# Substitutions in a nanobody against ribosomal protein bS6

The surface covered by this nanobody lay on bS6, a protein of the bacterial small ribosomal subunit. It comprised an exposed stretch of β-strand, a neighbouring helix rich in glutamate, and a helix and loop near the C-terminus. All structures were computer models, and all effects on binding were predicted from them, not measured.

Target sequence: MRRYETIFIVRPNIAEDEIEAITGKATATIEGDGGIIFRINNWGLKKLAYLIKKESQGYYVYVDYAGVPASVAEIERIFRIDDRVLKYLTVKLSDSCDPEKVKEQLANAEPEAVPDDENIEDEESETANEE

Starting nanobody (VHH) sequence: QVQLVETGGGLVQAGGSLRLSCAASGSTLNIAAYGWFRQAPGKEREFVATIPKYGSSTYYADSVKGRFTISRDNGKNMVYLQMHSLKPEDTAIYYCAADSQYYAGRYDYFAYWGQGTQVTVSS

Here is the predicted structure of the unmutated complex.
């Protein structure tokens, strides 16, 4: 299995159970194909750097996992057709993943601060923002 | 902020069963992991079980594997610990914990804690 991270942004002000259903569908798809969830971070409601589907805020979820390319294709397909999902991004971290080594590394890792915009939203356009 | 309240503790005979409940309130959308911990008199708090809010990968301390089951009901913001085959050494205050981060294989870092519920297992 390969190592991936996926970030997706959900519309603000939808029902709590809708956000949970979107997240749960993604994790169930990964696990249903034999994948393993390593990390989930609920980064919460954040301002967007620009409007997406007329929204100025979004609810951010981060998922770090072992999976197969077919699982990535399916979760991205689900996100693409779901109007409640403003944006998503998947990054392949490695071509192969030993889940037991990853779990061991995570057990020893420092807890992360909840990231704001600096790590994901603005990394490619940081120099373009002049305001 | 997340508030956690445990219920279901009490006195039980060795070999018996007990189910603990934990109600989460406040910023519950931010929760990504739940855990149960316990602290026996004169001992350090120890890990019991953890469950991600999303996904199915539960983890247990070796001392409770096969006897305890962690579960959750996200619609009710509840997490449970079903305990079977209880032993006197299971006597402790049991704490519910939650965090905005889930890390597979790590169970020593949770930001939010309940007040605890007493479980006493008599021989």
């Amino acid at each position: 299995m390969r190592r991936y991270e996926t970030i997706f942004i959900v519309r603000p002000n939808i029902a709590e159970d809708e956000i949970e259903a979107i997240t749960g569908k993604a994790t169930a798809t990964i696990e249903g194909d034999g994948g393993i969830i390593f990390r989930i971070n609920n980064w919460g409601l954040k301002k967007l750097a620009y409007l997406i589907k007329k929204e100025s805020q979004g609810y951010y979820v981060y998922v770090d996992y072992a999976g197969v390319p077919a699982s990535v294709a399916e979760i991205e397909r689900i996100f693409r057709i779901d109007d409640r999902v403003l944006k998503y991004l998947t990054v392949k971290l490695s071509d192969s993943c030993d889940p037991e080594k990853v779990k061991e590394q995570l057990a020893n890792a420092e807890p992360e601060a909840v990231p704001d915009d600096e790590n994901i939203e603005d990394e490619e356009s940081e120099t373009a923002n002049e305001e | 902020q997340v508030q956690l309240v445990e219920t279901g503790g009490g006195l039980v005979q060795a070999g018996g069963s007990l189910r603990l409940s934990c109600a989460a309130s406040g910023s519950t959308l931010n929760i990504a992991a739940y855990g149960w911990f316990r602290q026996a008199p004169g001992k350090e708090r120890e890990f019991v079980a953890t469950i991600p809010k999303y996904g199915s990968s539960t983890y247990y301390a070796d001392s409770v594997k096969g006897r305890f089951t962690i579960s959750r009901d996200n619609g009710k913001n509840m997490v449970y610990l079903q305990m079977h085959s209880l032993k006197p050494e299971d006597t402790a205050i049991y704490y519910c914990a939650a965090d905005s981060q889930y890390y597979a294989g790590r169970y020593d870092y949770f930001a939010y804690w309940g007040q605890g519920t007493q479980v006493t297992v008599s021989s």

Numbering was sequential along each chain and followed no antibody scheme. In the starting model, CDR3 ran along the target strand from I37 to N42, with binder S100, Y102 and A104 making backbone hydrogen bonds to target N42, I40 and F38, respectively. CDR2 faced the target helix around E20 to E31, while CDR1 reached target E16, N42 and Y59. Each variant was compared with the template, the best design up to that point.

## Y102->V

The binder was modified through Y102->V in CDR3, and its predicted affinity fell sharply. The tyrosine had lain against target I37, F38, R39 and I40 while its backbone paired with I40. With valine, the binder could not be placed reliably on the target. Valine generally suits a strand, but it was probably too small to cover the same surface. The starting design remained the template.

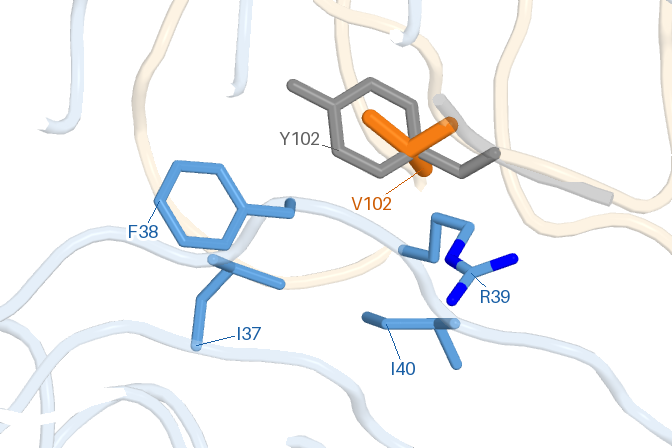
Y102->V beside target I37, F38, R39 and I40, with the old side chain in gray, the new one in orange and target residues in blue. These views use one predicted model apiece and draw its polar contacts as dashes; the discussion ignores those that don't recur across predictions.

## Y102->R

Under Y102->R, computed affinity went down steeply. The tyrosine's fit along target I37 to I40 gave way to an uncertain binding mode. Arginine is long but flexible, and it may have lost the ring's packing while bringing a positive charge close to target R39. The substitution was not kept.

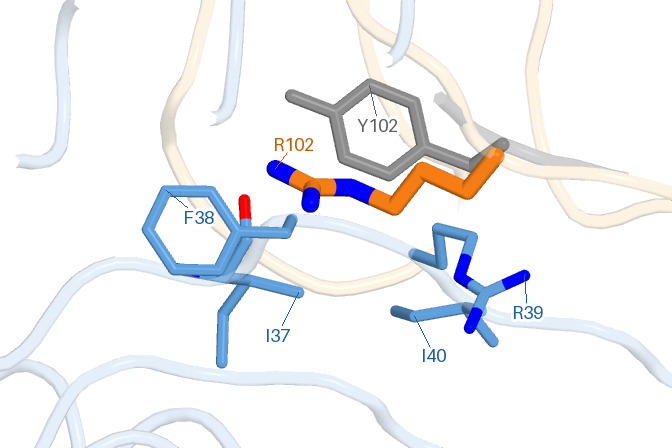
Y102->R laid onto the template's pose, with target I37, F38, R39 and I40.

## G55->R

The G55->R change in CDR2 seemed to hurt predicted binding. Glycine had only grazed T27 and E31 on the target helix. Arginine could in principle pair with that glutamate, but no dependable pose emerged to support such a salt bridge. Its long, charged side chain may have been hard to accommodate so near the helix. The template kept glycine.

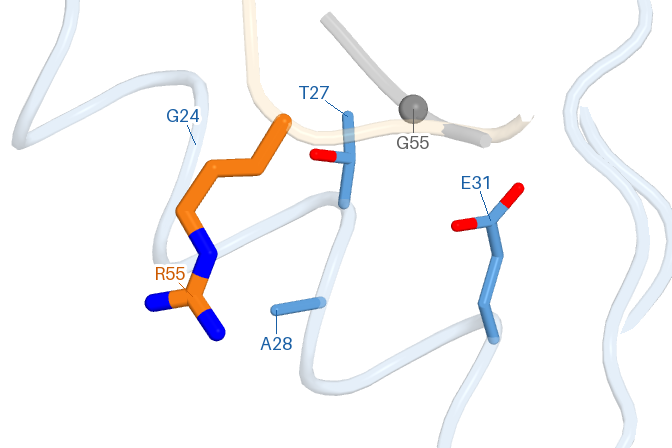
G55->R with target G24, T27, A28 and E31.

## Y102->H

In the modelled complex, Y102->H was a strongly affinity-reducing change. Where tyrosine had covered the target strand, histidine left the binder without a settled position. Its ring is smaller and more polar, which suggested that aromatic character alone was not enough here. The template was unchanged.

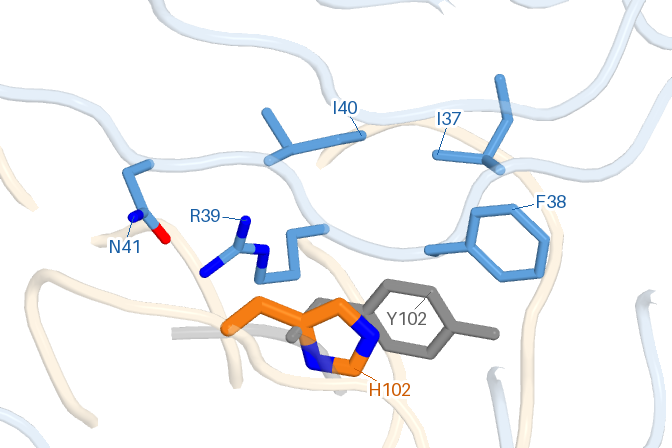
Y102->H with target I37, F38, R39, I40 and N41.

## Y102->L

With Y102->L introduced, the binder's expected affinity fell by a wide margin. No trustworthy arrangement replaced the tyrosine's contacts with target I37 to I40. Leucine is hydrophobic, like the isoleucines on that strand, so the loss pointed to a need for tyrosine's broad, flat shape or its reach. Tyrosine stayed.

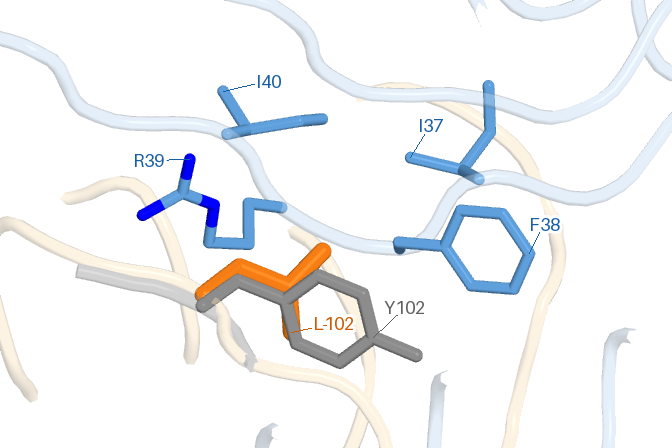
Y102->L with target I37, F38, R39 and I40.

## R106->V

Under R106->V in CDR3, predicted affinity held about steady. Arginine had rested against target A107 and P111 and hydrogen-bonded to the backbone of target A109. Valine kept only a glancing contact with A107. The arginine's interactions therefore appeared to bring little net benefit, perhaps because ordering a long side chain has its own cost. The template was retained.

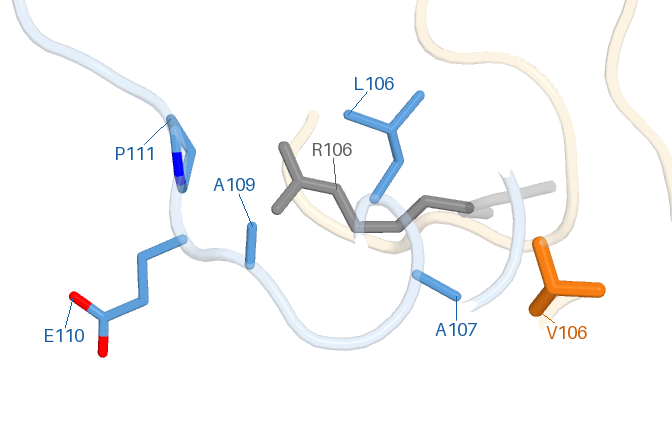
Binder R106->V with target L106, A107, A109, E110 and P111.

## R106->K

The R106->K change seemed to help computed binding. Lysine still lay against target A107, and the arginine's contacts with target A109 and P111 were exchanged for a hydrogen bond between the binder backbone and that of target N108. In CDR2, binder S57 gained hydrogen bonds to target E31 and the I37 backbone, along with packing against I37.

Since uncharged valine had been tolerated, positive charge did not appear essential, and the gain may have come from a small change in how the loops were seated. This variant became the template.

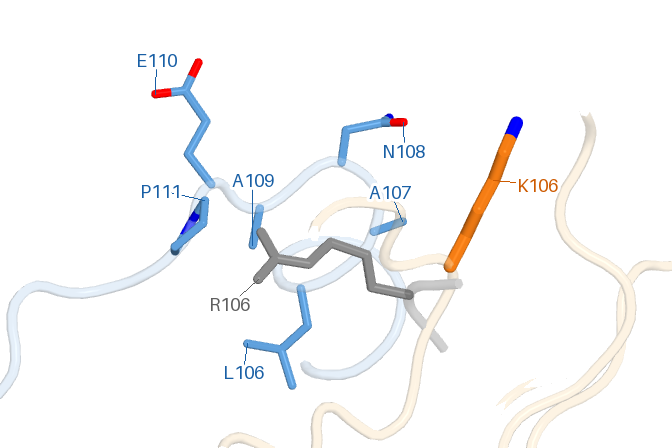
Binder R106->K with target L106, A107, N108, A109, E110 and P111.

## S100->A

For the bound nanobody, S100->A in CDR3 was predicted to reduce affinity greatly. Alanine preserved the serine's backbone pairing with target N42. Nearby, however, binder Q101 lost its hydrogen bond to the backbone of target E112, and binder Y103 lost contact with target A109.

The contacts at the substituted position did not explain so large a drop. The serine hydroxyl may have helped hold CDR3 in shape. The template kept S100.

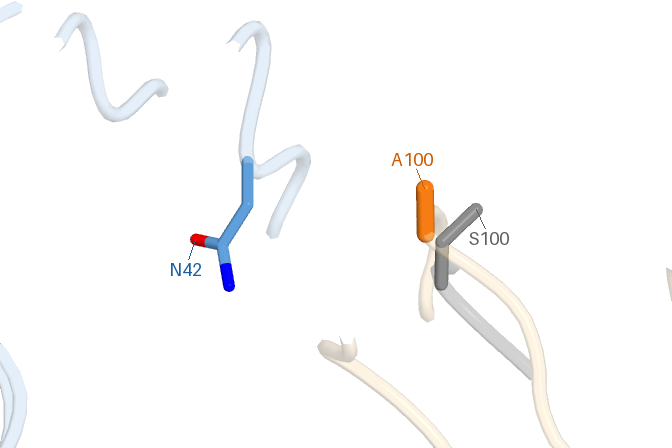
S100->A with target N42.

## I31->S

The binder was altered through I31->S in CDR1, and its modelled affinity fell markedly. Isoleucine had engaged target N42 through a backbone hydrogen bond, which serine could also make, yet the variant had no well-defined pose. The hydrophobic side chain may have supported the binder's own loop structure, although the interface contacts could not establish this. The variant was set aside.

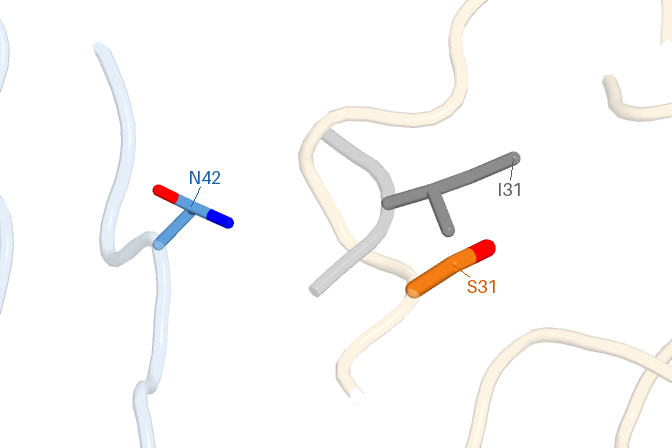
Binder I31->S with target N42.

## A104->V

Under A104->V in CDR3, expected affinity went down. Valine retained alanine's backbone pairing and packing with target F38 and added contact with target K103. However, binder S57 lost its hydrogen bond and packing with target I37, and binder Y103 came away from target A109. The branched side chain probably nudged neighbouring parts of the interface apart, outweighing the local gain. Alanine was retained.

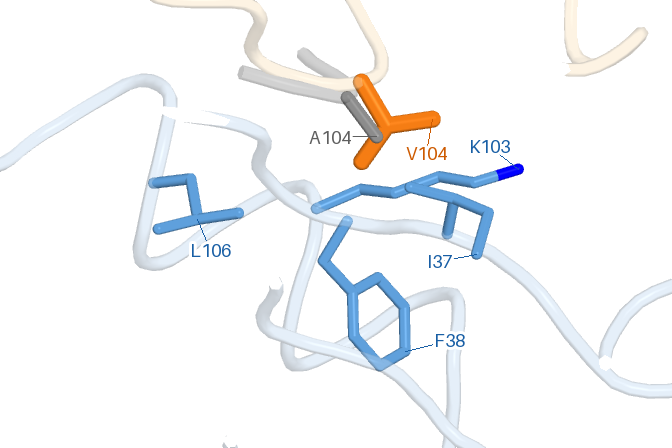
A104->V with target I37, F38, K103 and L106.

## Y109->V

The Y109->V change in CDR3 seemed to hurt predicted binding severely. In the template, the tyrosine had spread across target A109, E110 and P111, whereas the valine variant could not be positioned with confidence. Aromatic rings often stack well on proline, and valine probably lacked the reach and flat face to do the same. The template kept Y109.

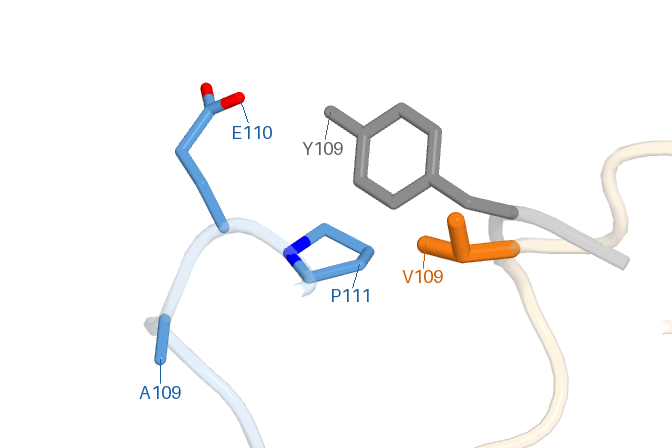
Binder Y109->V with target A109, E110 and P111.

## L29->R

In the computed complex, L29->R in CDR1 was an affinity-enhancing change. Leucine had nestled against target E16, I19 and Y59. Arginine lay along target I14, E16 and Y59 and hydrogen-bonded to the backbones of target P12 and I14. Elsewhere, binder A104 gained contact with target K103, while binder S57 lost its backbone hydrogen bond to target E31 and its contacts with I37.

Arginine appeared to suit this site because its aliphatic stem preserved packing while its guanidinium group reached carbonyls in the target loop. The nearby acidic E16 may also have favored a positive charge. R29 joined K106 in the template.

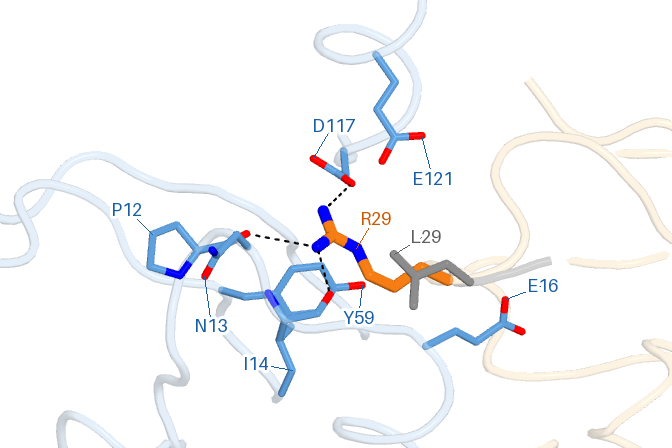
L29->R with target P12, N13, I14, E16, Y59, D117 and E121.

## Y102->E

When the binder was modified through Y102->E, its predicted affinity fell far below the template's. Tyrosine had still covered target I37 to I40, and glutamate yielded no reliable pose. Any attraction to target R39 apparently could not replace the ring's packing, and a carboxylate would be costly to bury against nonpolar neighbours. The template was unchanged.

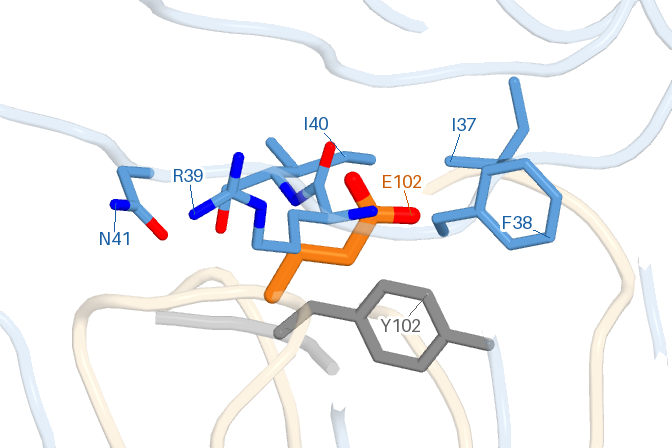
Y102->E laid onto the template's pose, with target I37, F38, R39, I40 and N41.

## G55->H

Under G55->H, modelled affinity went up. Where glycine had scarcely reached the helix, histidine settled against target T27, E31 and I37. Binder Y54 gained a backbone hydrogen bond to target T27 and a hydrogen bond to target N42, although binder S56 lost its hydrogen bonds to target E31.

Together with the arginine result, this suggested a space between helix and strand that accepted a compact ring more readily than a long, charged chain. H55 was carried into the template.

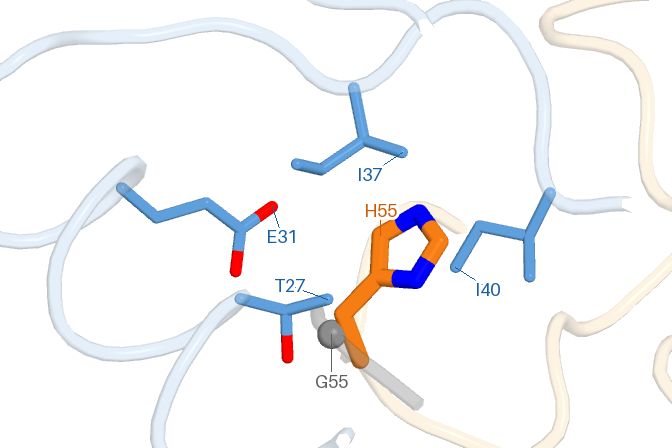
G55->H with target T27, E31, I37 and I40.

## S56->G

The S56->G change in CDR2 seemed to hurt expected binding. Both residues only brushed target E31, but the surrounding contacts shifted. Binder K53 gained a salt bridge to target E20, and binder H55 gained a backbone hydrogen bond to target T27 and contact with target A28. In exchange, H55 left target I37, binder Y54 lost its bond to T27, and binder framework residue N74 lost its bond to E20.

Glycine's flexibility may have let CDR2 slip into a less favorable arrangement. Serine was kept.

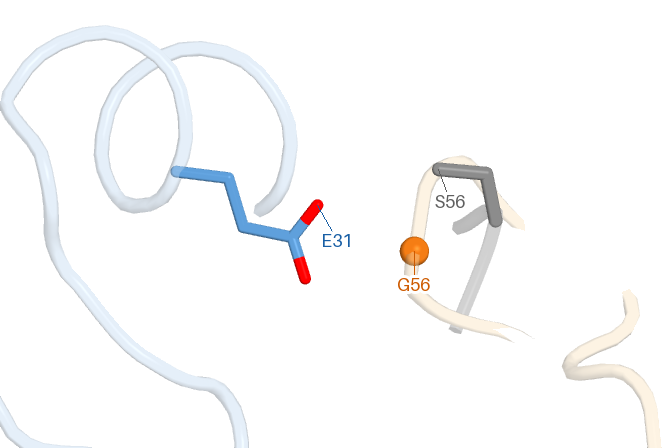
S56->G with target E31.

## The design carrying L29->R, G55->H and R106->K

Best overall sequence: QVQLVETGGGLVQAGGSLRLSCAASGSTRNIAAYGWFRQAPGKEREFVATIPKYHSSTYYADSVKGRFTISRDNGKNMVYLQMHSLKPEDTAIYYCAADSQYYAGKYDYFAYWGQGTQVTVSS

This design was predicted to bind far better than the starting nanobody, and its interface was modelled with confidence.

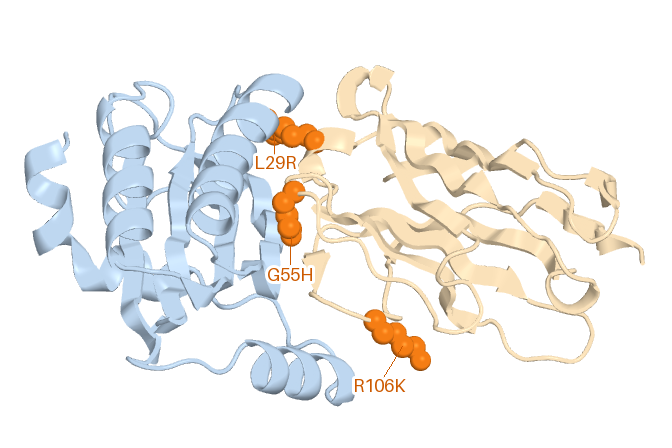
The whole final complex, with the target in pale blue, the binder in pale orange and the side chains from L29->R, G55->H and R106->K as orange spheres.

## What the predictions favored against bS6

The predictions favored a CDR3 paired with the target strand through the backbones of binder S100, Y102 and A104, and the side chains mattered at each. Binder position 102 preferred tyrosine by a large margin over valine, leucine, histidine, arginine and glutamate. Position 100 preferred serine to alanine, position 104 preferred alanine to the bulkier valine, and position 109 preferred a tyrosine ring against target P111. Binder position 106 was more tolerant. Lysine did best there, though it was not among the final interface contacts.

Around that core, the models favored arginine at binder position 29, donating hydrogen bonds to the backbone of target P12 and I14, and a compact histidine at position 55, against target T27, E31 and I37. They disfavored arginine at binder position 55, despite the acidic helix nearby. They also argued against trimming binder I31, S56 or S100, whose side chains made little direct contact with the target but may have kept the loops in their binding shapes.